# Designing a minibinder for interleukin-22 receptor subunit alpha-2

Interleukin-22 receptor subunit alpha-2 is a soluble protein that captures the cytokine IL-22. The site considered here consists mostly of loops and helical segments carrying charged, aromatic and aliphatic side chains.

Target sequence: LLPNHAHSPLEIVHYLPLTLPFSLYLNSPIDLRESLKVQRVEFQSFNLQSILHWLPGSAFTHNNTVYFVQYKISHGIPPLYYSFEYGQKEWTNKEECWGIYEIFCDLTNETSDVEEPYYGRVKATSAHIHTPWSMTKRFSPWLETKIGPPSISVIQSGRSIQLILQAPNSPYKDRKGRNKSLKDYYDLIYRVFIINNSQDMKRKLYEGTNEKIEMDIKPGANYCVAAEMYLFELNRSSESTEICTFKIQRNGMYI

Starting binder, 91 residues: SKNQEYARDKIDILAIMVFKSRKALKKNGEGEEYKKLQEEIKKGFKELKEFVKENKKELKEVVKEKAKQFRVLNEEEKKEYKELLEIVEEE

The predicted pose of the binder on its target:
């Protein structure tokens, strides 16, 4: 009775990996490596804190996949040719991101020469399958980081308001161990706006480098103040911080 | 397109070199590092202008958008920038 089953087409199917649908076996070993390749490898950079991010490959469903991160700095003056891998010729392992489960790797310290271009790349290993490297495009921290908004403090003194603004810090420290301000990396300008809540109107109130600003704003008005950093060198604005006087009107000494 | 990506890259590289030259100027004045960067910037603008001339139609909008990054230029760099813009405004 057993010989009657030996060479059926169903028996051939049993030689395929048991955990995958049969349609996935149409991928060649090269195609499988490509479908397992990590995806969307990119730097996400905020106030010069630069973190490499990626997504698992589309075919990964296994929770014991580990990732390996390398980075590369492209010192020197870049050529204006078609090659995008000029400069430093050797990839460096990020040891803290060598065989990790996370899908991100903080490369802030490795990208501290913020005026230089970098590359990052990631591969995965699962069940002895090693994917090819997936690489970022060129990343220039100084050019590409997002700048956060300034902080705003409001001091009300009778009929006047004093705004105290502070530019964001970078993650890098000075010789005294204090975080260096982004003003050390950019020519930063504060832009301050007043917003009329009733009309959603936004009017520029101040543009400059002073961190302490006096304003004559009538008490009892329902308004918000928004501030942003303006990166003069790159002609870009940050997101805004907003602070409103609504609490003063409702919960203060006059409502 | 590959030409548009190449132009974006070249413009970004030039912007980085301008930034580095400004940093070098503040640090050591018109020393060797600054002078080398200025020569590379001039060469880079020349190469970019030639590339743009060969591909005007395709690159006009890319150049106009990316060149907005050139805000803080010395007088020689301003000349190179104006020449680049003139190329893309030709009919």
């Amino acid at each position: 009775l057993l010989p009657n089953h030996a060479h059926s087409p169903l028996e051939i199917v049993h030689y395929l990996p048991l955990t995958l649908p049969f349609s996935l076996y149409l991928n060649s070993p090269i195609d499988l490596r490509e479908s397992l390749k990590v995806q969307r490898v990119e730097f996400q950079s905020f106030n010069l804190q630069s973190i490499l991010h990626w997504l698992p490959g589309s075919a990964f469903t296994h929770n014991n996949t580990v990732y390996f991160v390398q980075y590369k700095i492209s010192h020197g003056i870049p050529p204006l040719y078609y090659s995008f891998e000029y400069g430093q010729k050797e990839w460096t392992n990020k040891e803290e991101c060598w065989g990790i489960y996370e899908i991100f790797c903080d490369l802030t310290n490795e990208t501290s020469d913020v005026e230089e271009p970098y590359y990052g790349r990631v591969k995965a290993t699962s069940a002895h399958i090693h994917t090819p490297w997936s690489m970022t495009k060129r990343f220039s921290p100084w050019l590409e980081t997002k700048i956060g908004p300034p902080s705003i403090s409001v001091i009300q003194s009778g009929r006047s308001i004093q705004l105290i603004l502070q530019a964001p810090n970078s993650p890098y420290k000075d010789r005294k161990g204090r975080n260096k301000s982004l003003k050390d990396y950019y020519d930063l300008i504060y832009r301050v706006f007043i917003i009329n809540n009733s009309q959603d109107m936004k009017r520029k109130l101040y543009e400059g480098t002073n961190e302490k600003i006096e304003m004559d704003i009538k008490p009892g008005a329902n308004y918000c103040v928004a501030a942003e950093m303006y990166l003069f060198e790159l002609n870009r604005s940050s997101e805004s911080t907003e602070i409103c006087t609504f609490k003063i009107q409702r919960n203060g000494m006059y409502i | 397109s590959k030409n548009q990506e190449y132009a974006r890259d070249k413009i970004d590289i030039l912007a980085i070199m301008v930034f580095k030259s400004r940093k070098a100027l503040k640090k050591n004045g018109e020393g060797e590092e600054y002078k080398k960067l200025q020569e590379e910037i001039k060469k880079g603008f020349k190469e970019l202008k030639e590339f743009v001339k060969e591909n005007k139609k395709e690159l006009k909008e890319v150049v106009k958008e990316k060149a907005k990054q050139f805000r803080v230029l010395n007088e020689e760099e301003k000349k190179e920038y104006k020449e680049l813009l003139e190329i893309v405004e030709e009919e």

All structures and binding effects described here are computed rather than measured. Each round mutates the best binder so far, called the parent sequence, and is compared with it.

## Helix 1 and the binder loop

In the binder, F19 rests against target E115 and W142, while R71 hydrogen-bonds to target Y230 and N235. What happens to binding in the F19L, R71E variant?

It likely stays put, and neither mutation is kept. L19 touches target W142 and E233, and E71 has no lasting partner. The binder also shifts position, making the two effects hard to separate.

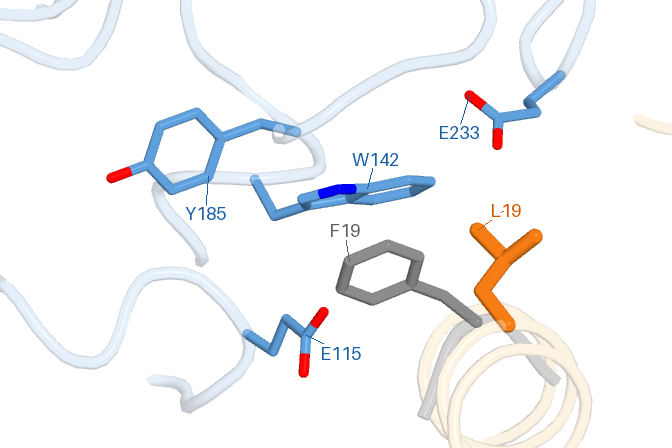
F19L is shown near target E115, W142 and E233, with the old side chain gray, the new one orange and target residues blue. Here and below, any dashes link polar atoms that lie close in one sampled model; the text goes by what most predictions agree on, which may be fewer bonds.

If F19H, replacing the ring against target E115 and W142, were the only difference from the parent sequence, would binding remain the same?

No, it is predicted to increase, and F19H is carried forward. Histidine keeps both contacts and adds hydrogen bonds to target E115 and E233. A polar ring probably suits these glutamates better than a hydrocarbon one.

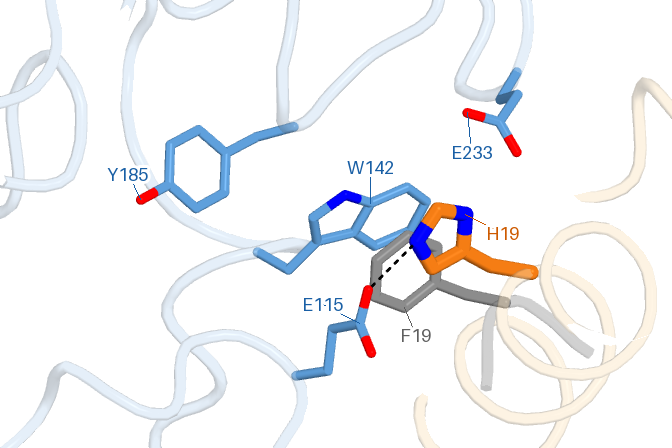
F19H is shown with target E115, W142 and E233.

Binder I13 lies against target I77, P78 and R138. Would skipping I13D mean missing a better binder?

Yes, predicted binding improves greatly, and I13D joins the parent sequence. Aspartate trades that packing for a salt bridge with target R138, suggesting that pairing this charge is worth more than the nonpolar contact.

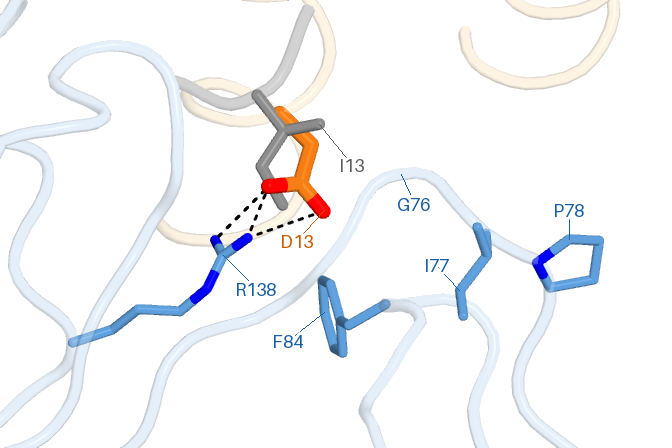
I13D is shown with target I77, P78 and R138.

Binder D9 meets target R138 through packing and a backbone hydrogen bond, and V72 touches target F232. What does D9T with V72A do to affinity?

The pair leaves predicted affinity about level and is set aside. T9 touches target P78 and R138, while A72 touches target F232 and E233. These contacts may be adequate substitutes.

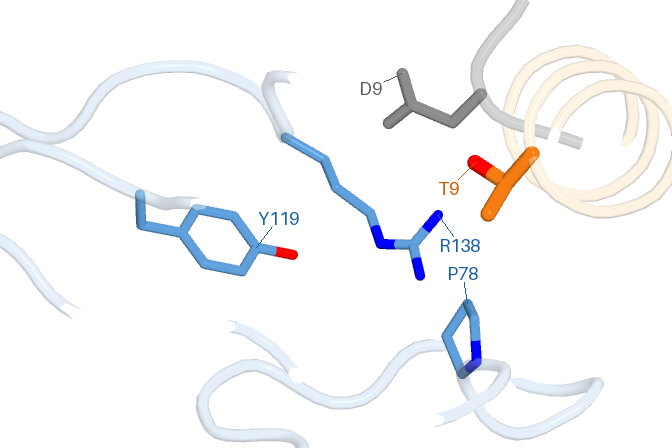
D9T is shown with target P78, Y119 and R138.

## Helix 4, the loop and the surface around target E233

K82, on binder helix 4, has no stable contact with the target. If we make K82E, do we lose affinity?

No, affinity is expected to hold, and the parent sequence stands. E82 also lacks a partner, which probably explains why reversing the charge matters little.

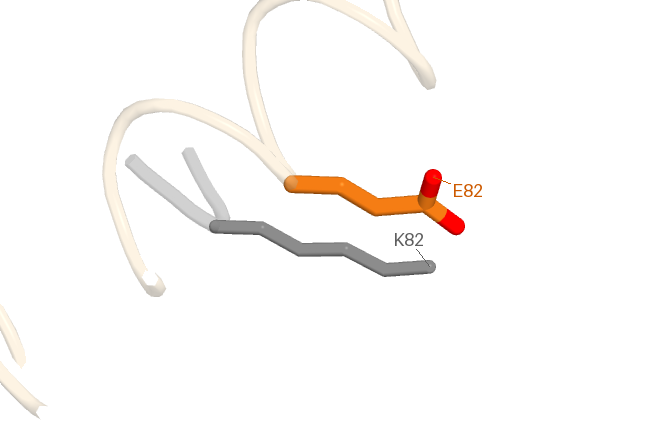
K82E is shown with no target residue close enough to draw.

Binder R71 now leans on target E233 and N235. Is it fair to claim that R71E alone makes a better binder?

No, the prediction is about equal, so R71 stays. E71 only grazes target N235, suggesting that the arginine's contacts contribute little overall.

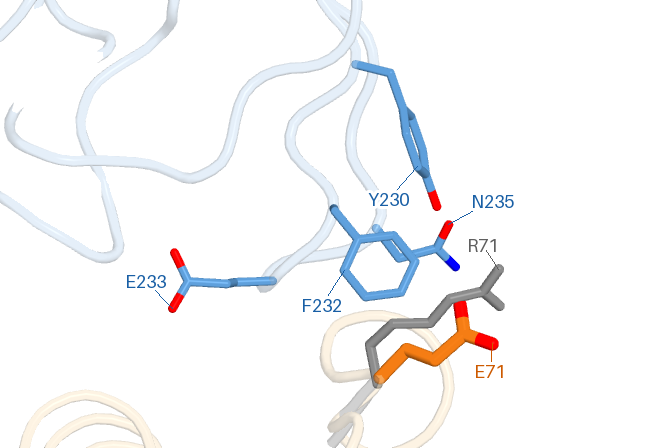
R71E is shown with target F232, E233 and N235.

Binder H19 hydrogen-bonds to target E115 and E233. What happens to binding in the H19K variant?

It likely changes little, and H19 remains. Lysine packs against target E115 and W142 and forms a salt bridge with that glutamate, apparently a fair exchange for the hydrogen bonds.

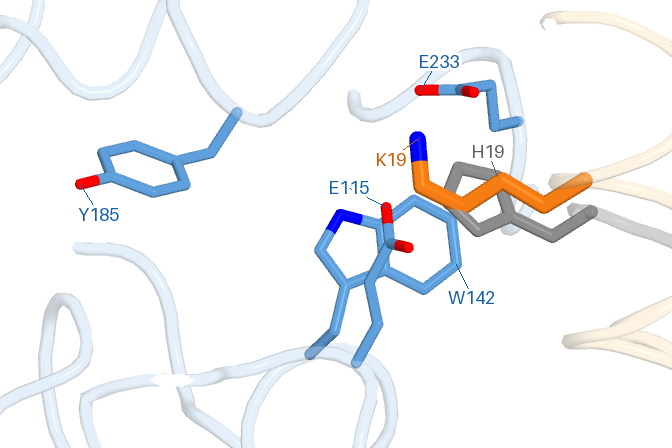
H19K is shown with target E115, W142 and E233.

If H19F alone replaced the histidine linking target E115 and E233, would binding remain the same?

No, it is predicted to fall sharply, and the reversion is rejected. Phenylalanine still touches target E115 and W142 but cannot make the hydrogen bonds, and binder R22 loses its salt bridge to target E233. Depriving these glutamates of polar partners is the likely cost.

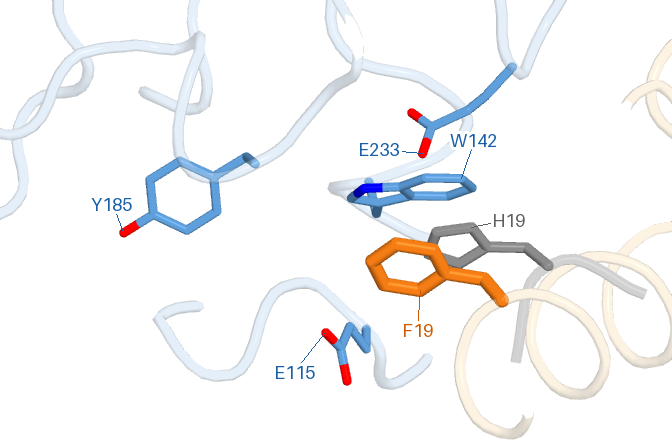
H19F is shown with target E115, W142 and E233.

Binder R71 sits against target E233 and N235, while binder Y81 on helix 4 has no regular partner. Would passing over R71G with Y81L mean missing a better binder?

Yes, modelled binding improves, and both mutations are carried forward. G71 makes a backbone-to-backbone hydrogen bond with target E233, while L81 stays unengaged. Glycine's flexibility may permit the new bond, although this round cannot assign the gain to either mutation.

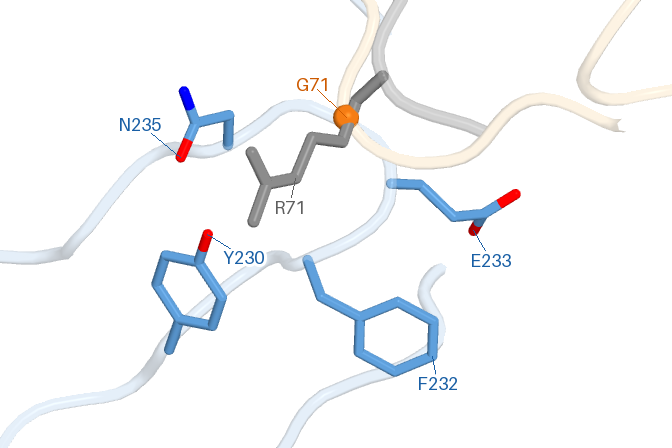
R71G is shown with target F232, E233 and N235.

Binder H19 hydrogen-bonds to target E115 and E233, and K23 forms a salt bridge with the same E115. What does H19K with K23R do to affinity?

Computed affinity hardly moves, and neither is adopted. K19 pairs with target E233 and R23 with target E115, but binder R22 loses its bridges to target D187 and E233. Gains and losses may cancel.

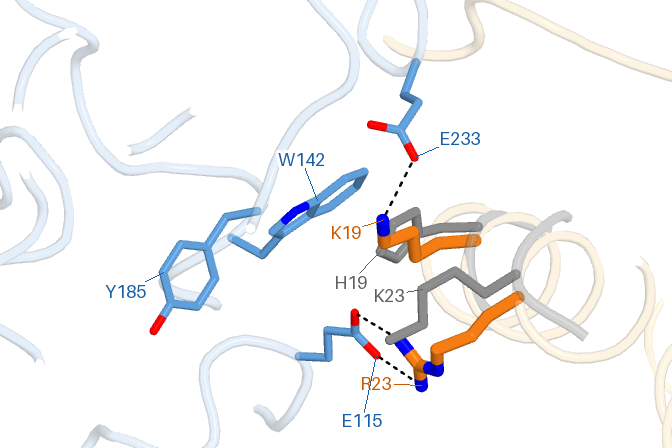
H19K and K23R are shown with target E115, W142 and E233.

If we make H19R, again replacing the ring bonded to target E115 and E233, do we lose affinity?

No, predicted affinity is about the same, and histidine stays. Arginine forms salt bridges with both glutamates and hydrogen-bonds to the backbone of target Y185. The cost of immobilizing and desolvating a long, charged side chain may offset these additions.

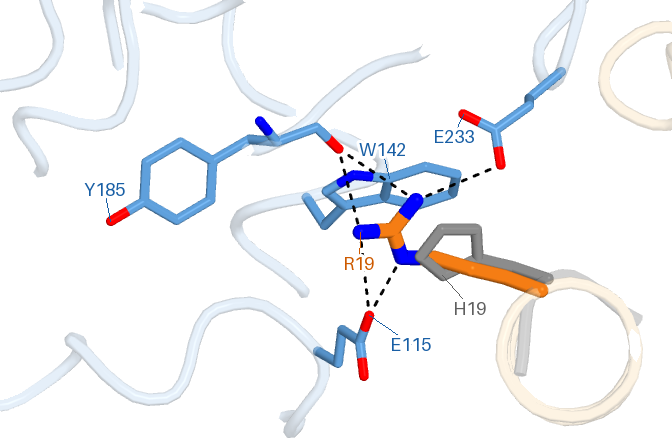
H19R is shown with target E115, Y185 and E233.

Binder K23 pairs with target E115. Would you agree that K23E binds better than the parent sequence?

The prediction puts them about level, so K23 is retained. E23 gives up the salt bridge and sits near the like charges of target D187 and E233. The contacts do not explain why this is tolerated.

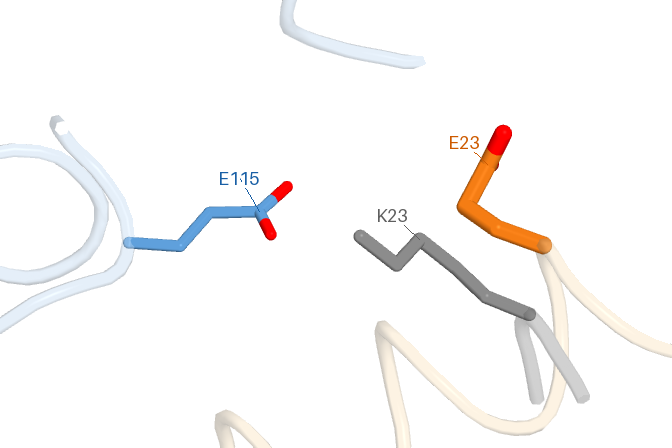
K23E is shown with target E115.

The backbone of binder G71 bonds to that of target E233. What happens to binding in the G71L variant?

It likely goes down, and glycine stays. Leucine touches target N235, but the backbone hydrogen bond disappears. A side chain here probably hinders the loop conformation that the bond needs.

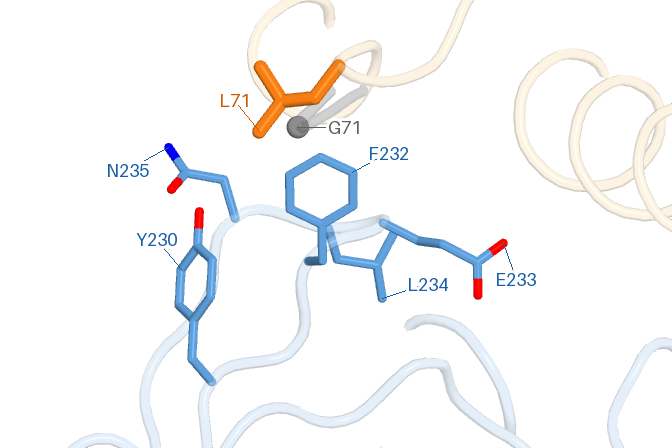
G71L is shown with target E233, L234 and N235.

## Helix 2 and the edges of the interface

E33, on binder helix 2, makes no persistent target contact. If E33N were the only change, would binding remain the same?

Yes, roughly so in the prediction, and the parent sequence stands. N33 is equally unengaged, so the charge here probably matters little.

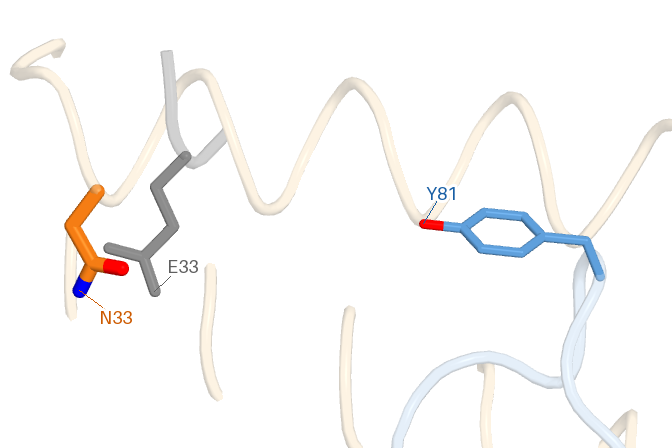
E33N is shown with target Y81.

Binder K26 forms a salt bridge with target D187. Would leaving out K26H mean missing a better binder?

No, expected binding is similar, and K26 stays. H26 loses the contact, while binder R8 gains a hydrogen bond to the backbone of target R138. The bridge may be dispensable, or the new bond may compensate.

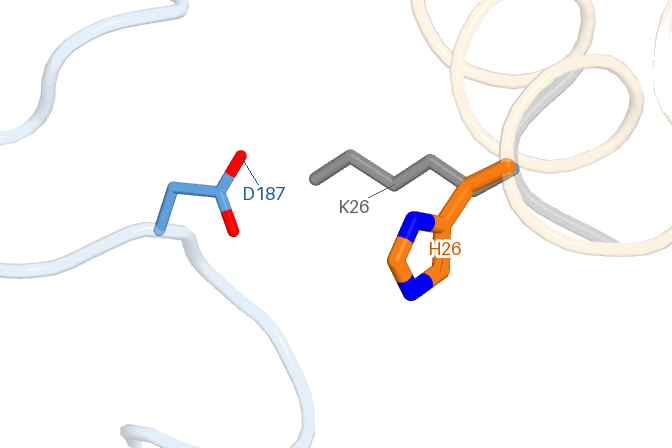
K26H is shown with target D187.

Neither G29, in a binder loop, nor K36, on helix 2, consistently reaches the target. What does G29E with K36E do to affinity?

Predicted affinity is essentially unchanged, and neither is kept. Binder R8 again bonds to the backbone of target R138, but the new glutamates find no partners and probably face solvent.

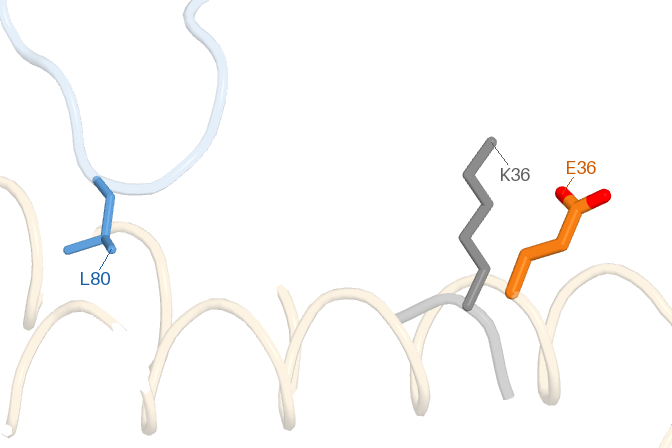
K36E is shown with target L80.

Binder D9 engages target R138 through packing, a backbone hydrogen bond and a salt bridge, while binder E33 has no firm contact. If we make D9E with E33L, do we lose affinity?

No, modelled affinity holds, and the parent sequence is unchanged. E9 keeps the packing and hydrogen bond without the salt bridge, and L33 just brushes target L80. Binder D13 may already satisfy the arginine's charge.

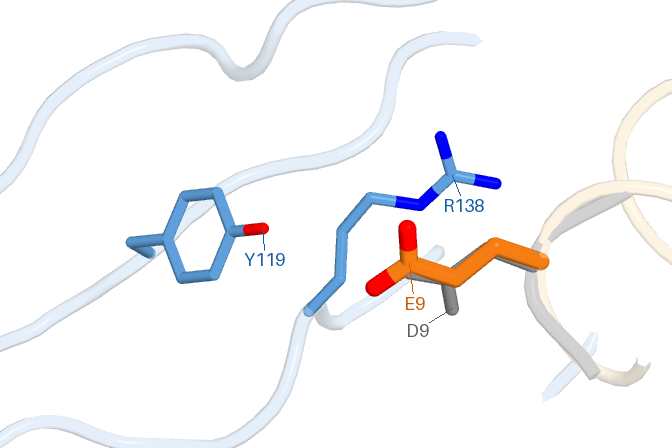
D9E is shown with target Y119 and R138.

## The whole interface

The best design carries I13D, F19H, R71G and Y81L. It is predicted to bind far better than the start, with a confidently modelled interface.

Final sequence: SKNQEYARDKIDDLAIMVHKSRKALKKNGEGEEYKKLQEEIKKGFKELKEFVKENKKELKEVVKEKAKQFGVLNEEEKKELKELLEIVEEE

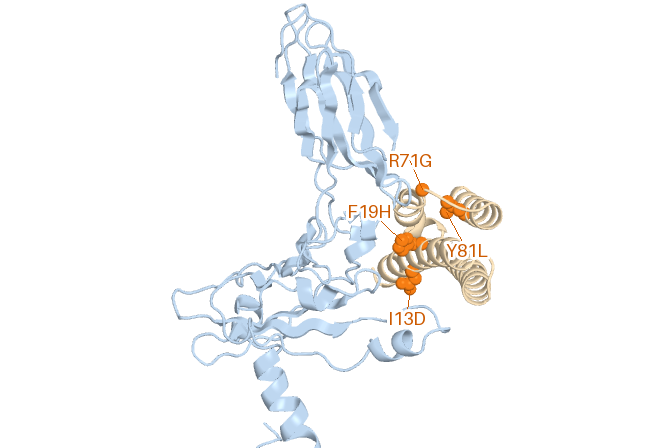
The final complex is shown with the target pale blue, the binder pale orange and the side chains changed by I13D, F19H, R71G and Y81L as orange spheres.

The predictions favor a binder whose first helix complements the target's charges. At position 13, aspartate facing target R138 does far better than isoleucine. Position 19 calls for a hydrogen-bond donor or positive charge beside target E115 and E233, with histidine, lysine and arginine performing similarly. In the loop, glycine at 71 allows a backbone bond to target E233, though its advantage over arginine is seen only alongside Y81L.

Around these positions, binder D9 engages target R138, I16 covers target W142 and L143, and V72 meets target F232. Binder K20, R22, K23 and K26 line the target's acidic surface, although K23 and K26 each tolerate a replacement. Mutations confined to positions off the interface bring no predicted gain. The choices to avoid are the hydrophobic residues that the predictions disfavor at the key polar contacts: isoleucine at 13, phenylalanine at 19 and leucine at 71.